Client: My target is a 2Fe-2S iron-sulfur cluster binding domain-containing protein from Eubacteriales: MNDYRITDGATGEAFLCHSDENLLAAMRRSGKGPIKTGCFGGGCGVCKVRISDGRYHVFKKMSRAHISPEEEEQSIVLACCVKPLSNITLIKA

The starting design is this antibody Fv: VH: EVQLVESGGGLVQPGGSLRLSCAASGFTISKSRMHWVRQAPGKGLEWVASILLVSGKTSYADSVKGRFTISADTSKNTAYLQMNSLRAEDTAVYYCARQPVMDDDGIVDPNRAFLYWGQGTLVTVSS VL: DIQMTQSPSSLSASVGDRVTITCRASQSIFRRLAWYQQKPGKAPKLLIYSATRLQSGVPSRFSGSRSGTDFTLTISSLQPEDFATYYCQQLWTGILTFGQGTKVEIK

Predicted structure:
Amino acid sequence: MNDYRITDGATGEAFLCHSDENLLAAMRRSGKGPIKTGCFGGGCGVCKVRISDGRYHVFKKMSRAHISPEEEEQSIVLACCVKPLSNITLIKA
Amino acid sequence: EVQLVESGGGLVQPGGSLRLSCAASGFTISKSRMHWVRQAPGKGLEWVASILLVSGKTSYADSVKGRFTISADTSKNTAYLQMNSLRAEDTAVYYCARQPVMDDDGIVDPNRAFLYWGQGTLVTVSS
Amino acid sequence: DIQMTQSPSSLSASVGDRVTITCRASQSIFRRLAWYQQKPGKAPKLLIYSATRLQSGVPSRFSGSRSGTDFTLTISSLQPEDFATYYCQQLWTGILTFGQGTKVEIK
């Protein structure tokens, strides 16, 4: 099991995310990252981030209601739907 | 082995139309973003258009919007560029290029660039 | 649209010289930058991706670096086969842009 360093590209703030952990869970556990409020009641639309660097796995299907084709093309994802495969830099989308 | 082969270039009058093809082999275009890039004689590279096959989303440079249409036929593993209302400044060698997006396992590497290019096809727009 | 300002537009150098080509992005593009080499009559060839990563099969005399929005391609010891035009490309937005190119001539 690997831990990856996740960096907020706007602030330089960093935290760890386990390889089996989604990015939103790591932000909530650490209290760090660009998503300052959680997704309540399953509204993952507020956890939208852009991956500026690093590889990731989309392990959970992301709804077109939240991620448009243009957003997907730009590596905009729902943080609750992706796990890191390398160190990641991300920004709030 | 990955190959991209452009065809359909030629001489055309201003105001005319031409359709370019980019036949792909060695991979399935359905998991790629396919691009057209052009180069006028003696000039630099200019990105023209792209299509993200998984969604069908297209993007165009301002210089060609409204005149060019990128499309694809996944059953033929081929991308196309329909060029209408051609102008002298559209004279260029047109390349197609591949940008991988996502593998079958949902793994994404957004830092990938254009590793594979075709040989180019010349379009000349002249009276 | 992101402008990529590439410099110089051309240069002449001798075999063995260290050659440096720069690109500046008009806004942050993080590491979403590639470098290509193009010889006359040929398609571009990928040299560097992700700003600093050498593409397989490319000689180690080529390297890339990044400082903020400034990107550099370096050829540590110019060889006769390195006569070509070099382009940077940003891949951060959905509207991709190339730098204007740098023609490298061997004296």
């Amino acid at each position: 099991m690997n831990d990856y360093r996740i960096t907020d590209g706007a602030t330089g703030e960093a935290f760890l995310c386990h390889s089996d952990e989604n990015l939103l869970a790591a932000m909530r556990r650490s209290g760090k990252g660009p998503i300052k409020t959680g997704c309540f009641g399953g509204g993952c639309g507020v956890c939208k981030v852009r991956i500026s660097d690093g590889r990731y796995h989309v392990f959970k299907k992301m709804s077109r209601a939240h991620i448009s084709p243009e957003e997907e093309e730009q590596s905009i994802v729902l943080a609750c739907c992706v796990k890191p495969l390398s160190n990641i830099t991300l920004i709030k989308a | 082995e990955v190959q991209l082969v452009e065809s359909g270039g030629g001489l055309v009058q201003p105001g005319g139309s031409l359709r370019l093809s980019c036949a792909a082999s060695g991979f399935t275009i359905s998991k790629s973003r396919m691009h057209w890039v052009r180069q006028a004689p003696g000039k630099g590279l200019e990105w023209v258009a792209s299509i993200l096959l998984v969604s069908g989303k297209t993007s165009y440079a301002d210089s060609v919007k409204g005149r060019f249409t990128i499309s694809a036929d996944t059953s033929k593993n081929t991308a196309y560029l329909q060029m209408n209302s051609l102008r002298a400044e559209d004279t260029a060698v047109y390349y197609c290029a591949r940008q991988p997006v996502m593998d079958d396992d949902g793994i994404v590497d957004p830092n990938r660039a254009f590793l594979y290019w075709g040989q180019g096809t010349l379009v000349t727009v002249s009276s | 649209d992101i402008q990529m300002t590439q410099s110089p537009s051309s240069l002449s150098a001798s075999v063995g010289d260290r050659v440096t080509i720069t690109c500046r992005a008009s806004q942050s593009i993080f590491r979403r930058l590639a470098w290509y080499q193009q010889k006359p009559g040929k398609a571009p060839k990928l040299l560097i991706y992700s700003a600093t990563r050498l593409q397989s099969g490319v000689p180690s005399r080529f390297s890339g670096s990044r400082s903020g929005t400034d990107f550099t391609l370096t050829i540590s010891s110019l060889q006769p086969e390195d006569f070509a035009t070099y382009y940077c490309q940003q891949l951060w937005t959905g509207i991709l842009t190339f730098g204007q190119g740098t023609k490298v001539e061997i004296k």

How does it sit?

Consultant: Structures and outcomes here are all computed, and no experiment backs them. Numbering runs sequentially along each chain; binder residues are marked VH or VL, and the rest are the target's.

CDR-H3 lies along the target's Tyr56–Val58 strand, making backbone hydrogen bonds. VH Arg33 and VH Lys57 form salt bridges with Glu73 and Glu70 on a helix. VL covers the Arg50–Asp53 strand and Ile91.

Client: The first candidate is VL Ser50→Tyr, in CDR-L2, where the serine grazes Asp53. What would you expect it to do to binding?

Consultant: Probably weaken it greatly. No reliable pose emerges, so I can only infer that the ring is too bulky beside Asp53.

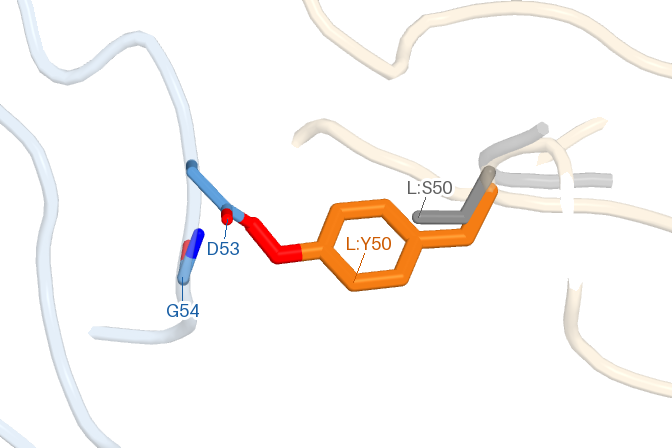
VL Ser50→Tyr near Asp53 and Gly54, with the old side chain gray, the new one orange and target residues blue. Only one of the repeated predictions is pictured each time, with dashes for its possible hydrogen bonds; a bond that most other predictions lack is treated as absent in the text.

Client: VL Arg31, in CDR-L1, rests against Asp53 and forms a salt bridge with it. Which way does VL Arg31→Lys shift affinity?

Consultant: Neither way; predicted affinity is about unchanged. Lysine loses the packing but keeps the salt bridge, suggesting that the charge is what counts. Arginine stays.

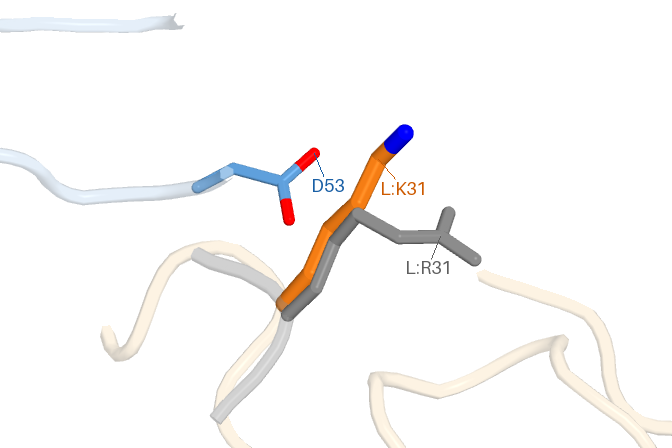
VL Arg31→Lys beside Asp53.

Client: VL Arg32 hydrogen-bonds to Ser75 and the Ile51 backbone, close to the like-charged Arg50. Does VL Arg32→Ser gain or lose affinity?

Consultant: It is predicted to lose affinity. Serine makes no lasting contact, although VH Asn111 gains a bond to the Ser52 backbone. Arginine's reach and hydrogen bonds apparently outweigh any repulsion.

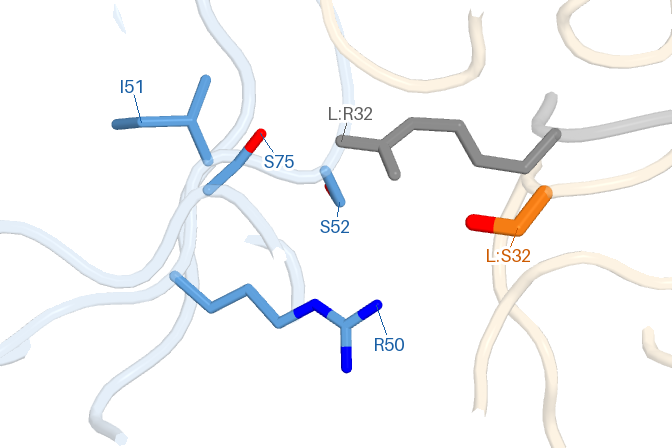
VL Arg32→Ser with Arg50, Ile51, Ser52 and Ser75.

Client: In CDR-H3, VH Asp109 lies against Arg55. What should VH Asp109→Ser do to binding?

Consultant: Probably weaken it. Serine only brushes Arg55, and VH Ser55 loses its contact with Pro69, though VH Asn111 again bonds to Ser52. A negative side chain plausibly suits Arg55, even without a modelled salt bridge.

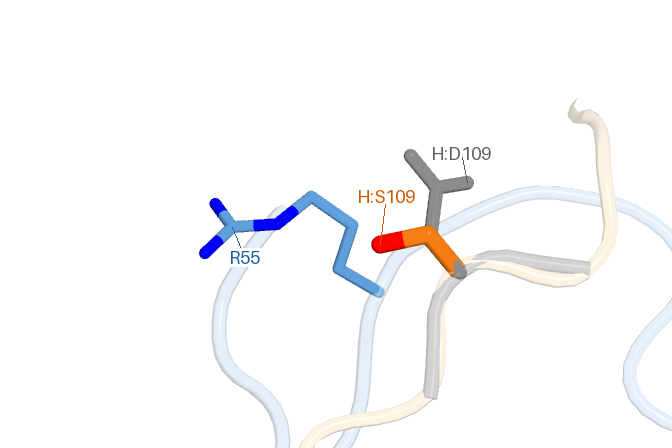
VH Asp109→Ser beside Arg55.

Client: VH Leu52, in CDR-H2, sits against Glu73. Where does VH Leu52→Phe send affinity?

Consultant: Upward, in the prediction, making this the running best. Phenylalanine rests on Glu72 instead, and its broad ring may cover the helix better. Meanwhile, VH Asn111 gains the Ser52 backbone bond and VL Arg32 loses its bond to Ser75.

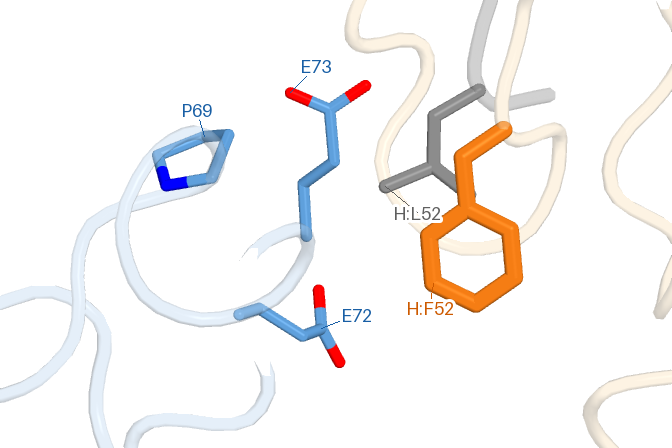
VH Leu52→Phe with Pro69, Glu72 and Glu73.

Client: VH Arg112, in CDR-H3, has no stable target contact. How does VH Arg112→Lys compare with the running best?

Consultant: Predicted affinity is conserved. Lysine makes no stable contact either, so arginine stays.

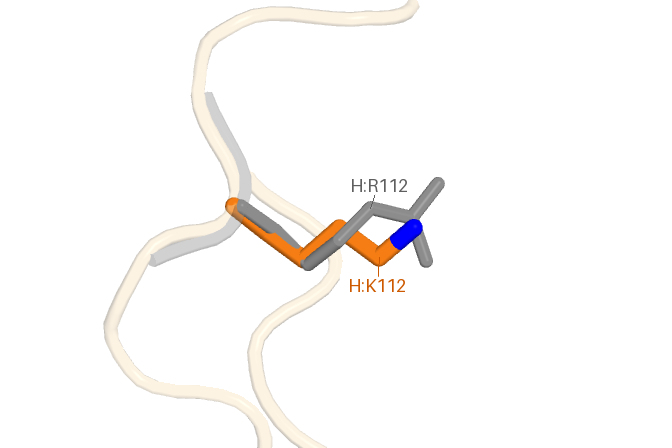
VH Arg112→Lys, with no target residue near enough to draw.

Client: VH Phe52 now leans on Glu72. What would you expect from VH Phe52→Tyr?

Consultant: Probably no real change in binding. Tyrosine touches both Glu72 and Glu73, but its hydroxyl finds no hydrogen bond. The shared ring seems to be what matters, and phenylalanine is kept.

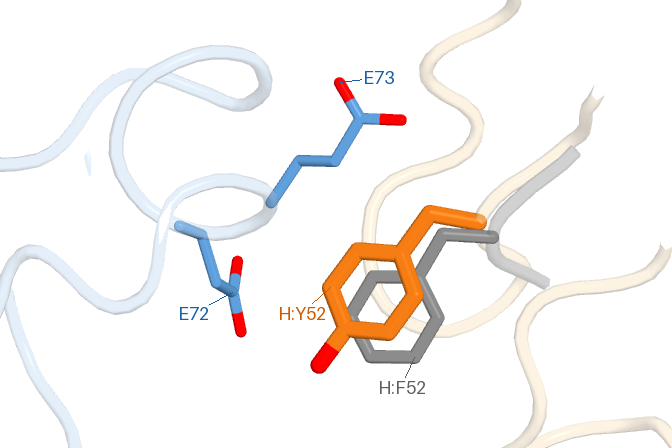
VH Phe52→Tyr with Glu72 and Glu73.

Client: VH Pro110, in CDR-H3, nestles against Tyr56 and Ser75. Which direction does affinity take with VH Pro110→Ala?

Consultant: Downward; it likely drops. Alanine trades those contacts for packing with Ile51 and a backbone bond to Gly54. VH Phe52 gains Glu73 and VL Arg32 regains Ser75, but proline's fit and rigidity are presumably worth more.

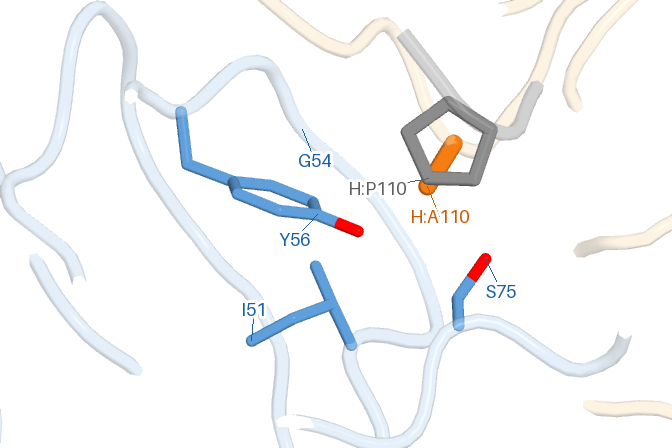
VH Pro110→Ala with Ile51, Gly54, Tyr56 and Ser75.

Client: VL Trp92, in CDR-L3, covers Arg50, Ser52 and Ile91, and its backbone bonds to Arg50. Is VL Trp92→Tyr a gain or a loss?

Consultant: A large predicted loss. Tyrosine keeps the Arg50 contacts and adds a hydrogen bond there, but leaves Ser52 and Ile91. VH Phe52 also shifts from Glu72 to Glu73, and VL Arg32 regains Ser75. The smaller ring probably cannot span tryptophan's patch.

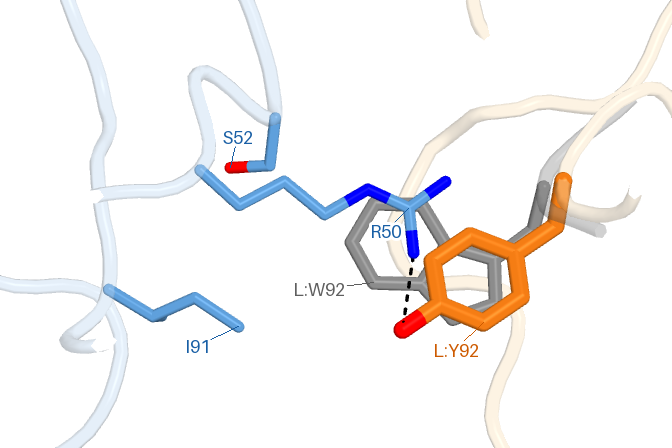
VL Trp92→Tyr with Arg50, Ser52 and Ile91.

Client: What would VH Pro110→Ser do, replacing that ring against Tyr56 and Ser75?

Consultant: Probably weaken binding. Serine bonds to the Gly54 backbone through both its own backbone and its hydroxyl, but loses proline's packing. Elsewhere, VH Phe52 gains Glu73, VL Phe30 gains Gly9 and VL Arg32 regains Ser75. As with alanine, added contacts seem not to make up for the ring.

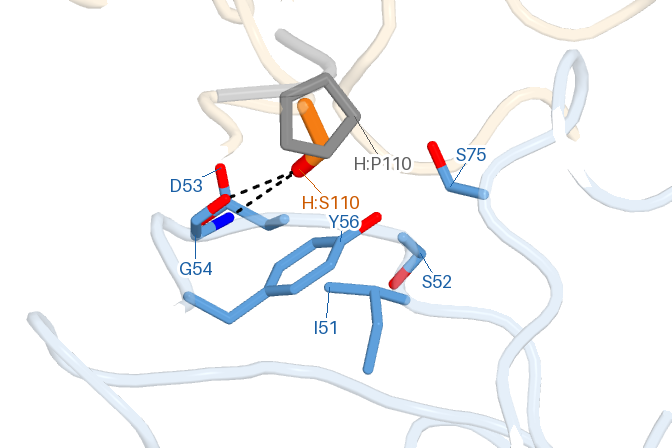
VH Pro110→Ser with Ile51 through Gly54, Tyr56 and Ser75.

Client: VH Val54, in CDR-H2, only skims Glu72. How does VH Val54→Pro shift affinity?

Consultant: It likely rises, and this becomes the running best. Proline itself just grazes Arg64 and Glu72, but VH Phe52 adds Glu73 and VH Ser55 gains a hydrogen bond to the Pro69 backbone. I infer that proline holds the loop in a shape that suits the helix.

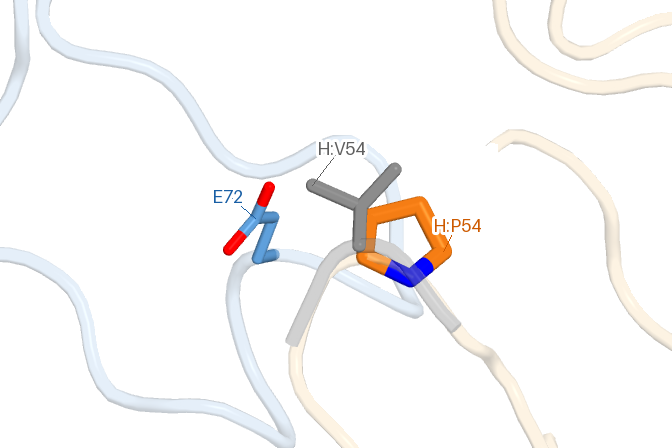
VH Val54→Pro near Glu72.

Client: On this background, VH Arg112 still lacks a stable contact. Does VH Arg112→Lys gain or lose affinity here?

Consultant: Neither, by the prediction. Lysine again stays clear of the target, and arginine remains.

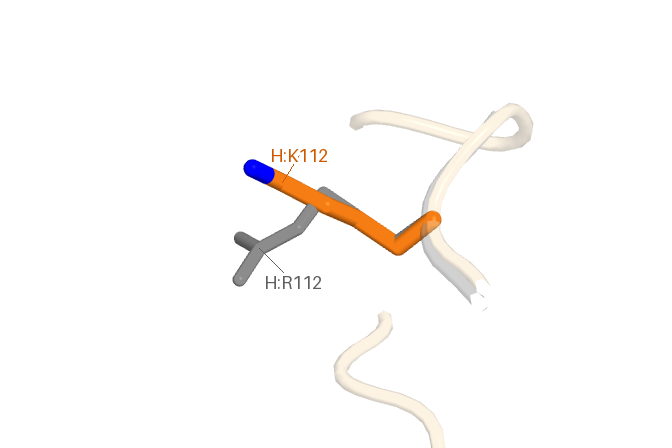
VH Arg112→Lys, with no target residue within drawing range.

Client: VH Gly106, in CDR-H3, pairs backbone to backbone with Val58. What do you expect VH Gly106→Arg to do to binding?

Consultant: Probably strengthen it, so it becomes the running best. The pairing survives, while the new side chain lies against Val58 and adds a hydrogen bond to its backbone. Arginine appears to use surface that glycine leaves bare.

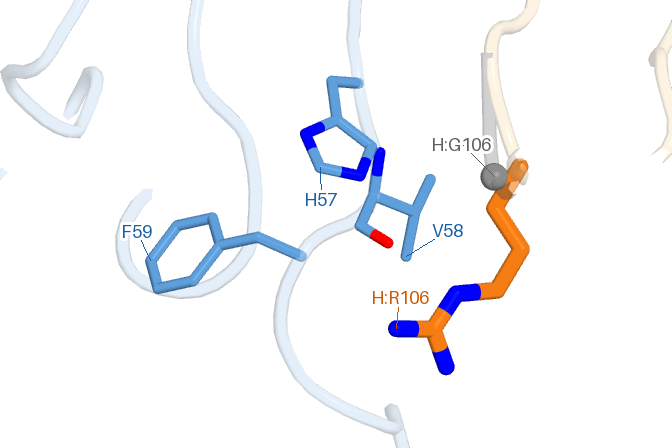
VH Gly106→Arg with His57, Val58 and Phe59.

Client: VL Arg32, still near Arg50, now touches Ser52 and bonds to the Ile51 and Ser52 backbones. Which way does affinity move with VL Arg32→Asn?

Consultant: Sharply downward, as modelled. Asparagine scarcely reaches Ser52. VH Ser55 also loses its bond to Pro69, VH Lys57 its packing there, and VH Asn111 its bond to Gly54. Like serine, asparagine seems too short to anchor this strand.

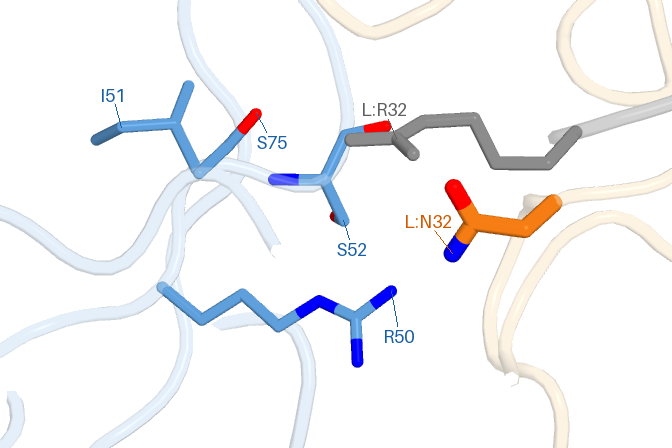
VL Arg32→Asn with Arg50, Ile51, Ser52 and Ser75.

Client: VL Trp92 still spans Arg50, Ser52 and Ile91. Does VL Trp92→Ile gain or lose against the running best?

Consultant: It is expected to lose heavily. There is no dependable pose to read contacts from, but together with tyrosine it suggests that this patch needs tryptophan's wide, flat surface.

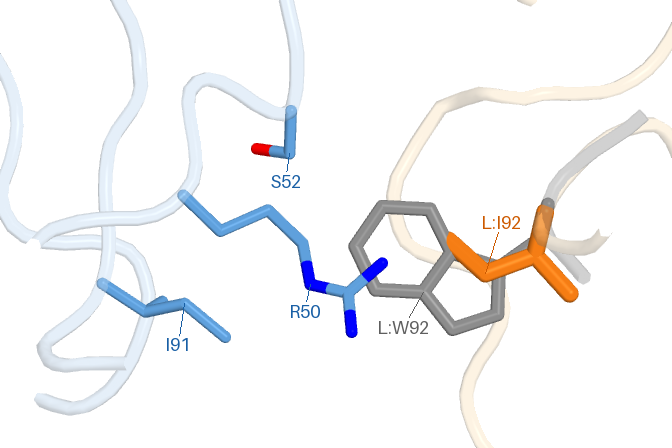
VL Trp92→Ile with Arg50, Ser52 and Ile91.

Client: Which design comes out best overall?

Consultant: The one carrying VH Leu52→Phe + VH Val54→Pro + VH Gly106→Arg. Its modelled interface is confident, and it is predicted to bind far better than the start: VH: EVQLVESGGGLVQPGGSLRLSCAASGFTISKSRMHWVRQAPGKGLEWVASIFLPSGKTSYADSVKGRFTISADTSKNTAYLQMNSLRAEDTAVYYCARQPVMDDDRIVDPNRAFLYWGQGTLVTVSS VL: DIQMTQSPSSLSASVGDRVTITCRASQSIFRRLAWYQQKPGKAPKLLIYSATRLQSGVPSRFSGSRSGTDFTLTISSLQPEDFATYYCQQLWTGILTFGQGTKVEIK

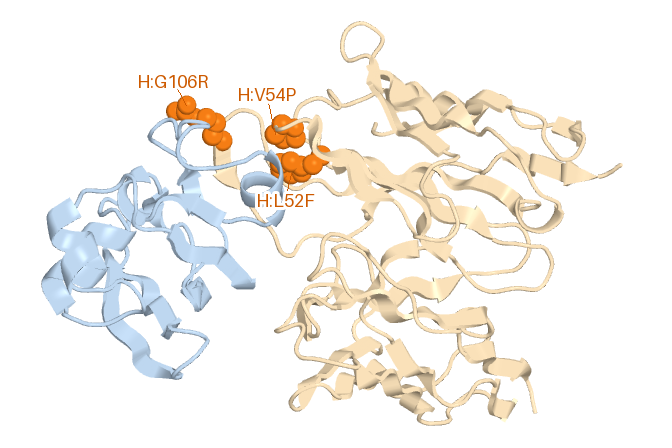
The final complex, with the target pale blue, the binder pale orange and the changed side chains as orange spheres.

Client: So what does this target want from a binder?

Consultant: At the Arg50–Asp53 strand, the predictions favor tryptophan at VL 92, reaching across to Ile91, and arginine at VL 32, bonding to the backbone. Beside Asp53, they favor either arginine or lysine at VL 31 and a small serine at VL 50.

Along Arg55–Val58, they favor CDR-H3 backbone pairing, with arginine at VH 106, aspartate at VH 109 and proline at VH 110. At the acidic helix, they favor phenylalanine or tyrosine at VH 52 and proline at VH 54. VH 112 accepts either arginine or lysine.

Avoid a bulky ring at VL 50, shorter side chains at VL 32 or VL 92, serine at VH 109, and trading the packing of VH Pro110 for extra hydrogen bonds.